User: A lone glutamate sits among leucines, alanines and basic residues at a mostly helical site on a bacterial MarR family EPS-associated transcriptional regulator. What does this surface want from a 70-residue minibinder?

The target sequence: MVPKEHSLQILKRLAADPKLSQRALAKELGISVGKTNYCLRALMEKGLVKTGNFRNSDNKLAYVYLLTPQGLEEKARLTVEFLKIKLSEYEALRAEIEELHQDAKAVALESPVEPIPSSLEKVASPQEQL

The starting binder: SKEEYEEYAEELAELGKTISAEEAVQRLADFLKERGYNYTAKFLARVFNFFRSEGFSKEEAIKLLVLQFR

A model of the two together, with the target as the first chain:
């Protein structure tokens, strides 16, 4: 089974440049050429990608990978799915950063030798500063 | 170029405030045809409608649709 993240990455790159070779695609994804071949073959088996021909700069036919309409639909679906995942991860990270920021601020405010401008304590939470 | 698609996404989304979604999708189909893509307007409308069903506004769905090809 092809990981959904790899599926999206492959569909995304081929949508932008169907002339990418498997070697170039593997390099961009940071995975082996063998794994890239497996992923591409699986996508083609599902009808999301097809092979085609394109005239290159030497006026010769070159082998290309094209998204089918079904492939573009799947790309769109995966895009939204991963957007939701990444937004959730971002909000969790932001909450963690805010908690750490408040801890550091609380320690600084309890340090009588190093005065902190009182006007900053009301500035609303750091969330409102963002 | 990626910049070309980004610029067109903004232009088409702005135009989408005054033209129908069907017309906006047709314009995208024509834009893509000039660039070697041969997707029908009917198909592109399905992807547009998918984005709308996910809660994106008309203008946002237009931008997302164009950017699929960036």
């Amino acid at each position: 089974m092809v990981p959904k993240e790899h599926s999206l990455q492959i569909l995304k790159r081929l949508a932008a440049d169907p002339k990418l070779s498997q070697r170039a695609l593997a390099k961009e994804l940071g995975i082996s050429v063998g794994k890239t071949n497996y992923c591409l073959r699986a996508l083609m088996e599902k009808g999301l990608v097809k092979t085609g021909n394109f005239r290159n700069s030497d006026n010769k036919l070159a082998y290309v990978y094209l998204l089918t309409p079904q492939g573009l639909e799947e790309k769109a679906r995966l895009t939204v799915e991963f957007l939701k995942i990444k937004l959730s991860e971002y909000e969790a990270l932001r909450a963690e950063i805010e908690e750490l920021h408040q801890d550091a601020k609380a320690v600084a405010l309890e340090s009588p030798v190093e005065p902190i401008p009182s006007s900053l304590e009301k500035v609303a939470s750091p969330q409102e500063q963002l | 170029s990626k910049e070309e698609y980004e610029e067109y996404a903004e232009e088409l989304a702005e135009l989408g405030k005054t033209i129908s979604a069907e017309e906006a999708v047709q314009r995208l189909a024509d834009f893509l045809k000039e660039r070697g893509y041969n997707y029908t307007a009917k198909f592109l409308a399905r992807v547009f409608n998918f984005f709308r069903s996910e809660g994106f506004s008309k203008e946002e769905a237009i931008k997302l649709l164009v950017l699929q090809f960036r």

Model: Comparing each mutant with the current lead, the best design so far, offers clues. All structures and binding effects here come from computed models of the complex, and none is measured.

User: What happens with Y37K and E54L together in the binder?

Model: Predicted affinity falls sharply. In the starting design, loop residue Y37 hydrogen-bonds to the backbone of target A15, while E54 in helix 3 rests against target V80 and forms a salt bridge with K84. Leucine cannot keep that charge pairing, which may contribute. The mutant cannot be placed reliably on the target, though, and neither edit can be blamed alone.

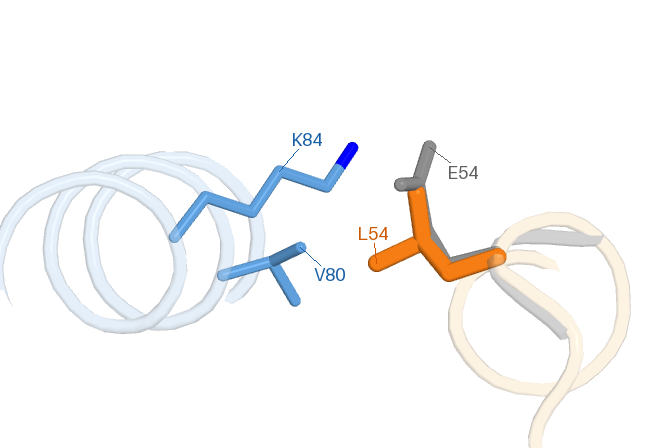
E54L is overlaid on the earlier pose near target V80 and K84, with the old side chain gray, the new one orange and target residues blue. The close-ups each come from a single predicted structure, whose polar contacts are dashed; only those that persist from model to model count as bonds in the text.

User: How about F56R with Q68L?

Model: This mutant is predicted to bind far worse. The binder's F56 reaches from a loop to target L83, and Q68 in helix 4 hydrogen-bonds to target K75 through both backbone and side chain. Arginine would bring charge to a nonpolar contact, and a leucine side chain cannot hydrogen-bond. Either could matter, but the mutant's position is too uncertain to tell.

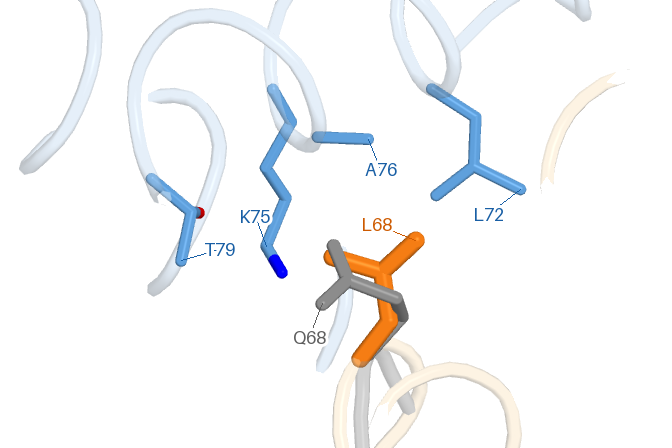
Q68L is laid onto the earlier pose beside target L72, K75, A76 and T79.

User: And R46L with F50Y, both in helix 3?

Model: The pair is expected to hurt badly, and no dependable binding arrangement emerges. Binder R46 normally forms a salt bridge with the site's glutamate, E73, while F50 lies against target A76, R77 and V80. Losing the positive charge may be costly, as may adding a hydroxyl to a closely packed ring. The starting design remains the current lead.

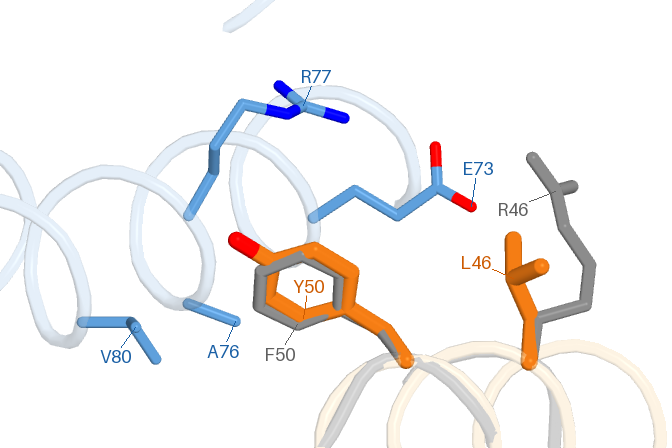
F50Y and R46L are superimposed on the earlier pose with target E73, A76, R77 and V80.

User: What does F69I do by itself?

Model: Predicted affinity rises, making this mutant the current lead. Isoleucine at this helix 4 position touches target L72, as phenylalanine does. Next door, binder Q68 now settles against target A76 and hydrogen-bonds to its backbone. A smaller side chain that is still hydrophobic may let the helix sit closer.

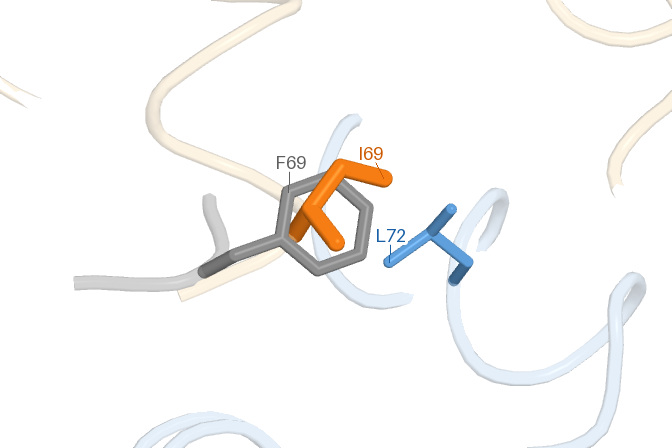
F69I is shown beside target L72.

User: With I69 in place, what about Y39S?

Model: It is predicted to bind much worse and is set aside. In the current lead, loop residue Y39 leans on target L72. Serine is probably too short and polar to cover that leucine, although the mutant gives no trustworthy model of the contact.

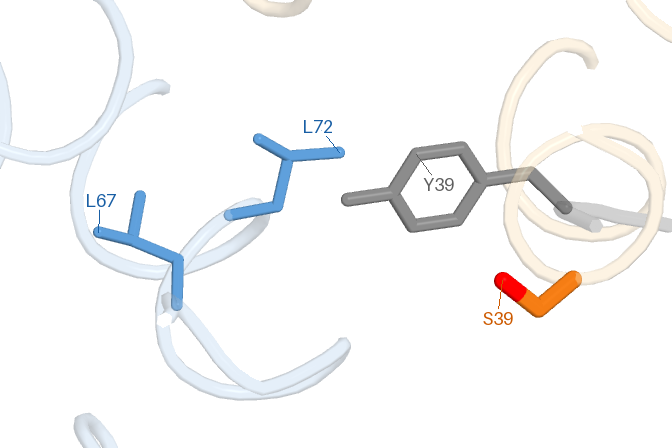
Y39S appears with target L67 and L72.

User: What is the effect of E54F?

Model: There is a large fall in predicted affinity, and the binder's placement becomes uncertain. Phenylalanine could in principle cover target V80, but it cannot replace the salt bridge to K84. This single edit suggests that a hydrophobic side chain is a poor substitute for that charge pairing, though the ring's bulk may also interfere. E54 stays.

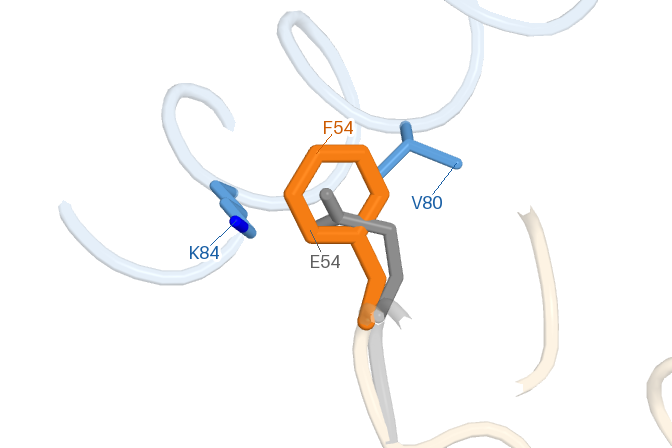
E54F is overlaid on the earlier pose next to target V80 and K84.

User: Suppose T18E and R70Q come together?

Model: That mutant is predicted to bind better, and both edits join the current lead. Binder position 18, in helix 1, has no lasting contact with the target before or after. At the binder's tip, R70 hydrogen-bonds to the backbone of target A16, whereas Q70 only grazes A15 and A16. These contacts do not explain the gain. Both edits make the binder more negative, which might suit the site's basic residues, but their contributions cannot be separated.

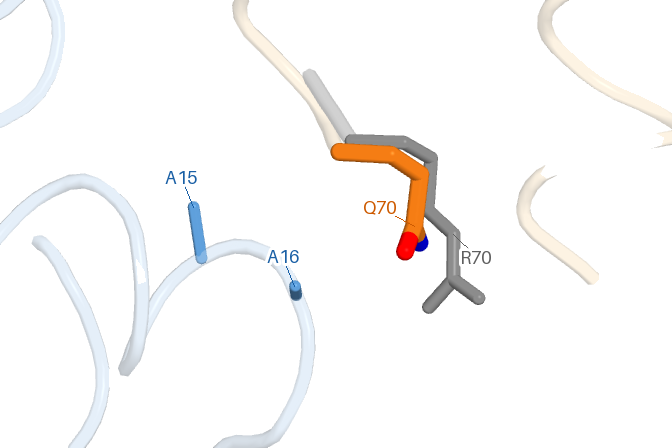
R70Q is shown near target A15 and A16.

User: What about F43L plus R46Q?

Model: Predicted affinity falls a long way, so neither is kept. In helix 3, L43 meets the same target residues as F43: P69, L72 and E73. Q46 makes a hydrogen bond to E73 in place of the salt bridge, and binder Y39 loses a contact with target P69. The missing charge pair is a plausible cause, but a changed fit at position 43 could contribute.

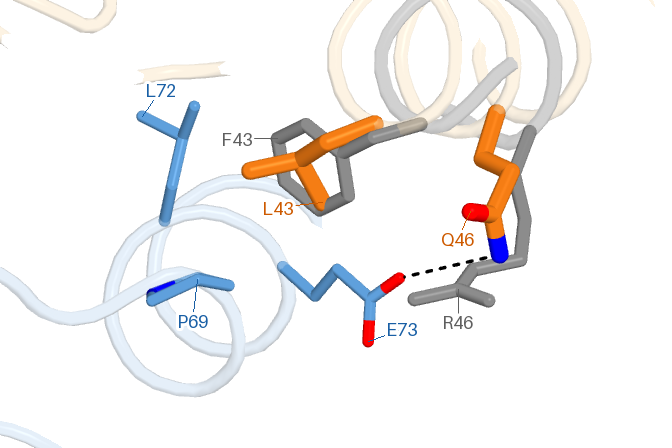
F43L and R46Q are drawn with target P69, L72 and E73.

User: How does V25I fare?

Model: Predicted binding is about the same. This helix 2 position makes no consistent contact with the target as either valine or isoleucine, so the extra carbon presumably matters little to the interface. The current lead keeps V25.

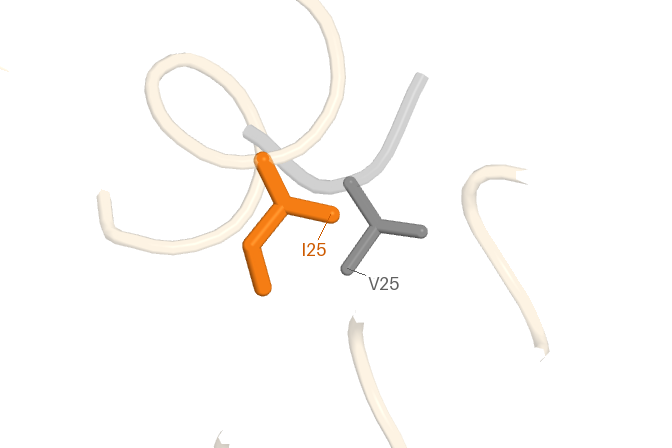
V25I is shown with no target residue near enough to draw.

User: And E54G combined with F56V?

Model: Together they are expected to hurt greatly, and both are dropped. Glycine removes the side chain that reaches target V80 and K84, and it tends to destabilize helices. Valine has less reach toward target L83 than phenylalanine. These are only possible reasons, since the mutant has no reliable docked structure.

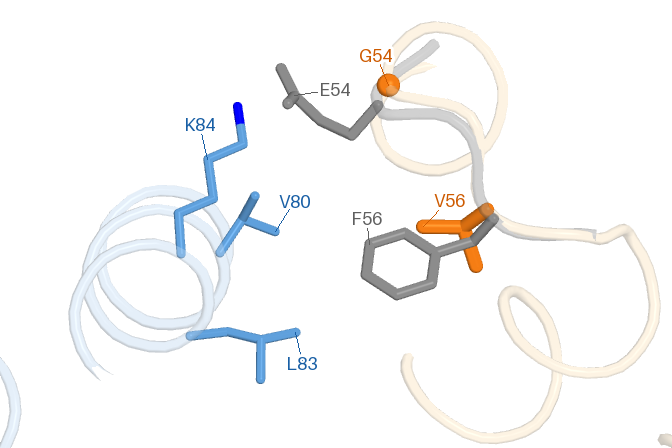
E54G and F56V are laid onto the earlier pose with target V80, L83 and K84.

User: What comes of Y37W?

Model: The mutant is predicted to bind worse, so Y37 stays. In the current lead this loop tyrosine has no steady hold on the target, despite its hydrogen bond in the starting design, and tryptophan finds none either. The contacts leave the loss unexplained.

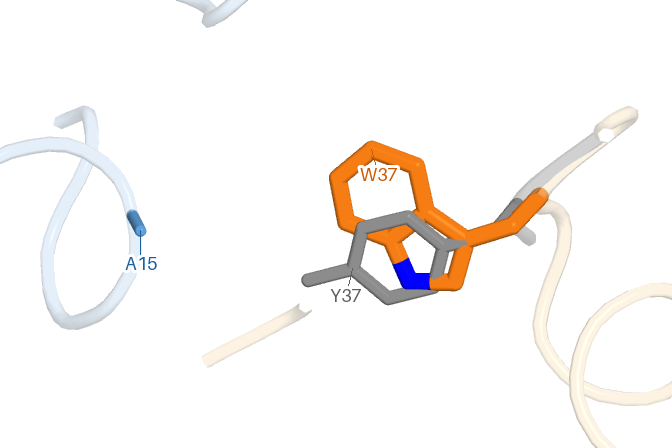
Y37W is shown near target A15.

User: What does F43E do?

Model: It is expected to help, and it enters the current lead. Where F43 covers target P69, L72 and E73, glutamate touches only P69, but other binder residues engage. V47 now meets target L72, R46 lies against E73, and Y39 hydrogen-bonds to the backbone of target L67. Meanwhile, binder F56 loses contact with L83. Removing the ring may allow a different seating. Since phenylalanine is evidently dispensable here, R46Q looks more suspect in the earlier F43L mutant, although leucine need not behave like glutamate.

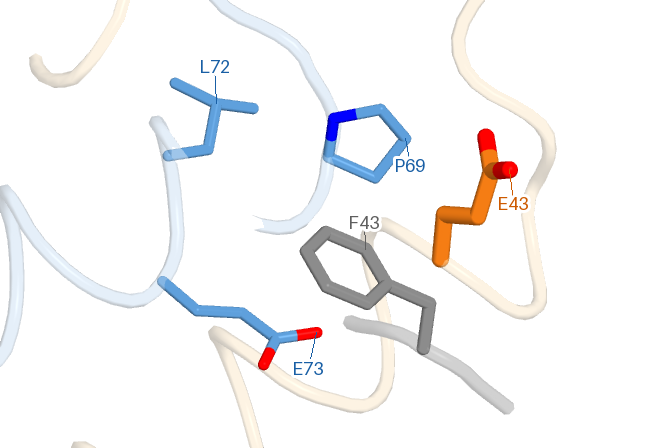
F43E appears beside target P69, L72 and E73.

User: On that background, how do F50L and F51S perform together?

Model: Predicted affinity falls steeply. Both helix 3 phenylalanines contact target A76 and V80, with F50 also reaching R77. L50 keeps A76 and R77 but loses V80, and S51 makes no stable contact. Binder R46 also stops nestling against target E73, while F56 regains L83. The likely cost is leaving the nonpolar A76 and V80 patch poorly covered, though each edit's share is unknown. Both rings stay.

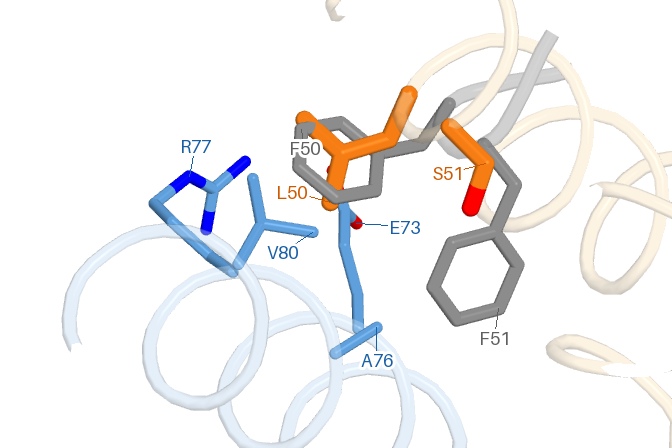
F50L and F51S are shown with target E73, A76, R77 and V80.

User: What about the binder edits L67Q and Q70D?

Model: Predicted affinity is essentially unchanged, and the current lead stands. Binder position 67, in helix 4, only brushes target K75 with either side chain, and position 70 likewise skims A16. Such marginal contacts seem tolerant. The added aspartate also suggests that extra negative charge is no general recipe for improvement.

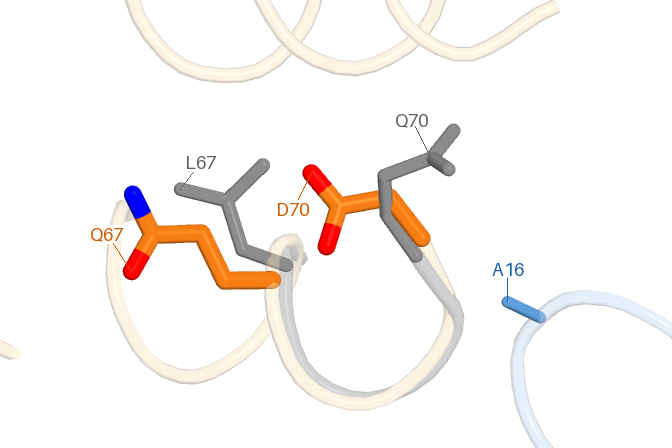
L67Q and Q70D are drawn with target A16.

User: How does Y39L compare?

Model: It is predicted to bind worse and is not kept. In the current lead, Y39 touches target P69 and L72 and hydrogen-bonds to the backbone of target L67. Leucine retains only the P69 contact. Taken with Y39S, this suggests that a nonpolar side chain does part of the job, while tyrosine adds reach and a hydrogen-bonding group.

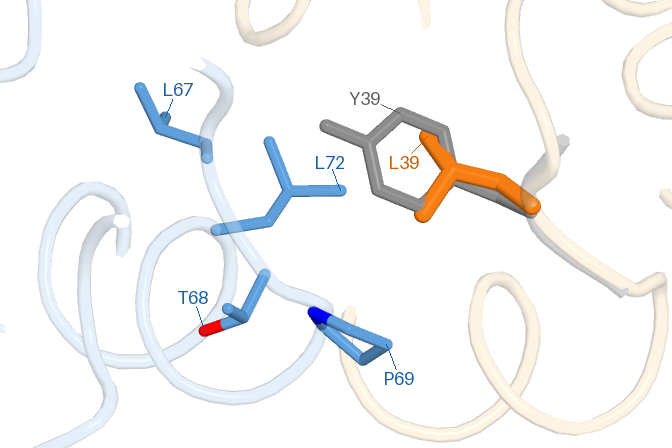
Y39L is shown with target L67, T68, P69 and L72.

User: And L44K?

Model: This edit is expected to hurt severely, leaving no credible bound arrangement. L44 in helix 3 makes only glancing contact with target L72, which hardly accounts for so large an effect. It may help hold the binder's own core together, where a charged lysine would be disruptive. The leucine is retained.

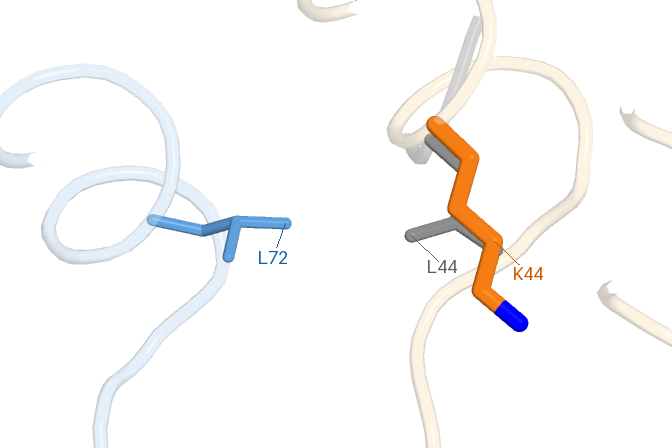
L44K appears near target L72.

User: What happens with F50R?

Model: The mutant is predicted to bind far worse, so F50 remains. Arginine still touches target R77, but it puts positive charges close together and gives up A76 and V80. Binder R46 also loses both its packing and its salt bridge with target E73. Repulsion and lost nonpolar coverage probably combine to unsettle this stretch of helix 3.

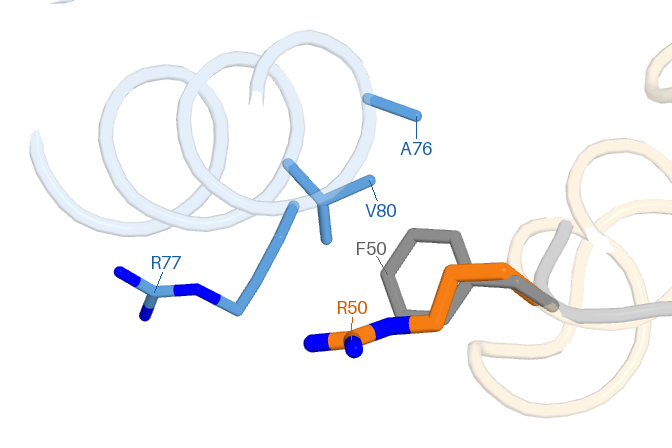
F50R is shown beside target A76, R77 and V80.

User: Which design comes out best overall?

Model: The one carrying T18E, F43E, F69I and R70Q. It is predicted to bind far better than the starting design, and its interface is modelled with confidence.

Its sequence: SKEEYEEYAEELAELGKEISAEEAVQRLADFLKERGYNYTAKELARVFNFFRSEGFSKEEAIKLLVLQIQ

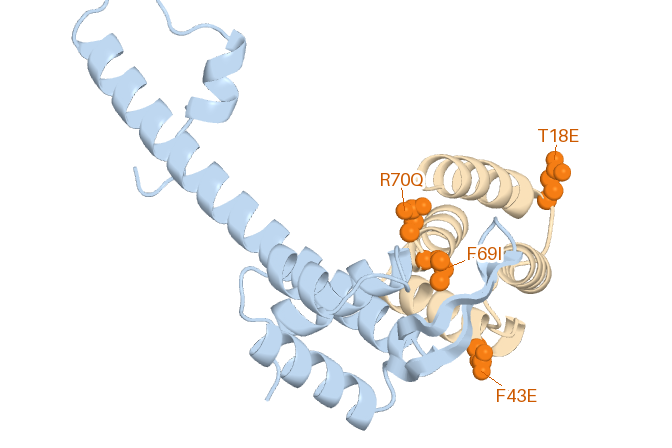
The whole final complex shows the target in pale blue and the binder in pale orange, with side chains that differ from the start as orange spheres.

User: So what does this target want from a binder?

Model: The predictions favor a nonpolar center flanked by complementary charges. On binder helix 3, F50 and F51 cover target A76 and V80, and V47 meets L72. To either side, a positive R46 pairs with target E73 and a negative E54 with K84. At position 43, glutamate is preferred to phenylalanine, apparently because its neighbors can then engage.

Around that helix, the models favor tyrosines at binder positions 37 and 39, which in the final design hydrogen-bond to the target backbone at A15 and L67, respectively. They also favor a polar Q68 against target K75 and a compact, hydrophobic I69 against L72. Binder positions 25, 67 and 70 look more forgiving.

The predictions argue against a positive charge facing target R77, shrinking the paired phenylalanines, removing either salt bridge, shortening Y39 or placing lysine at binder position 44. The cases for R46, F51 and Q68 are less certain, because they rest on contacts and combined edits.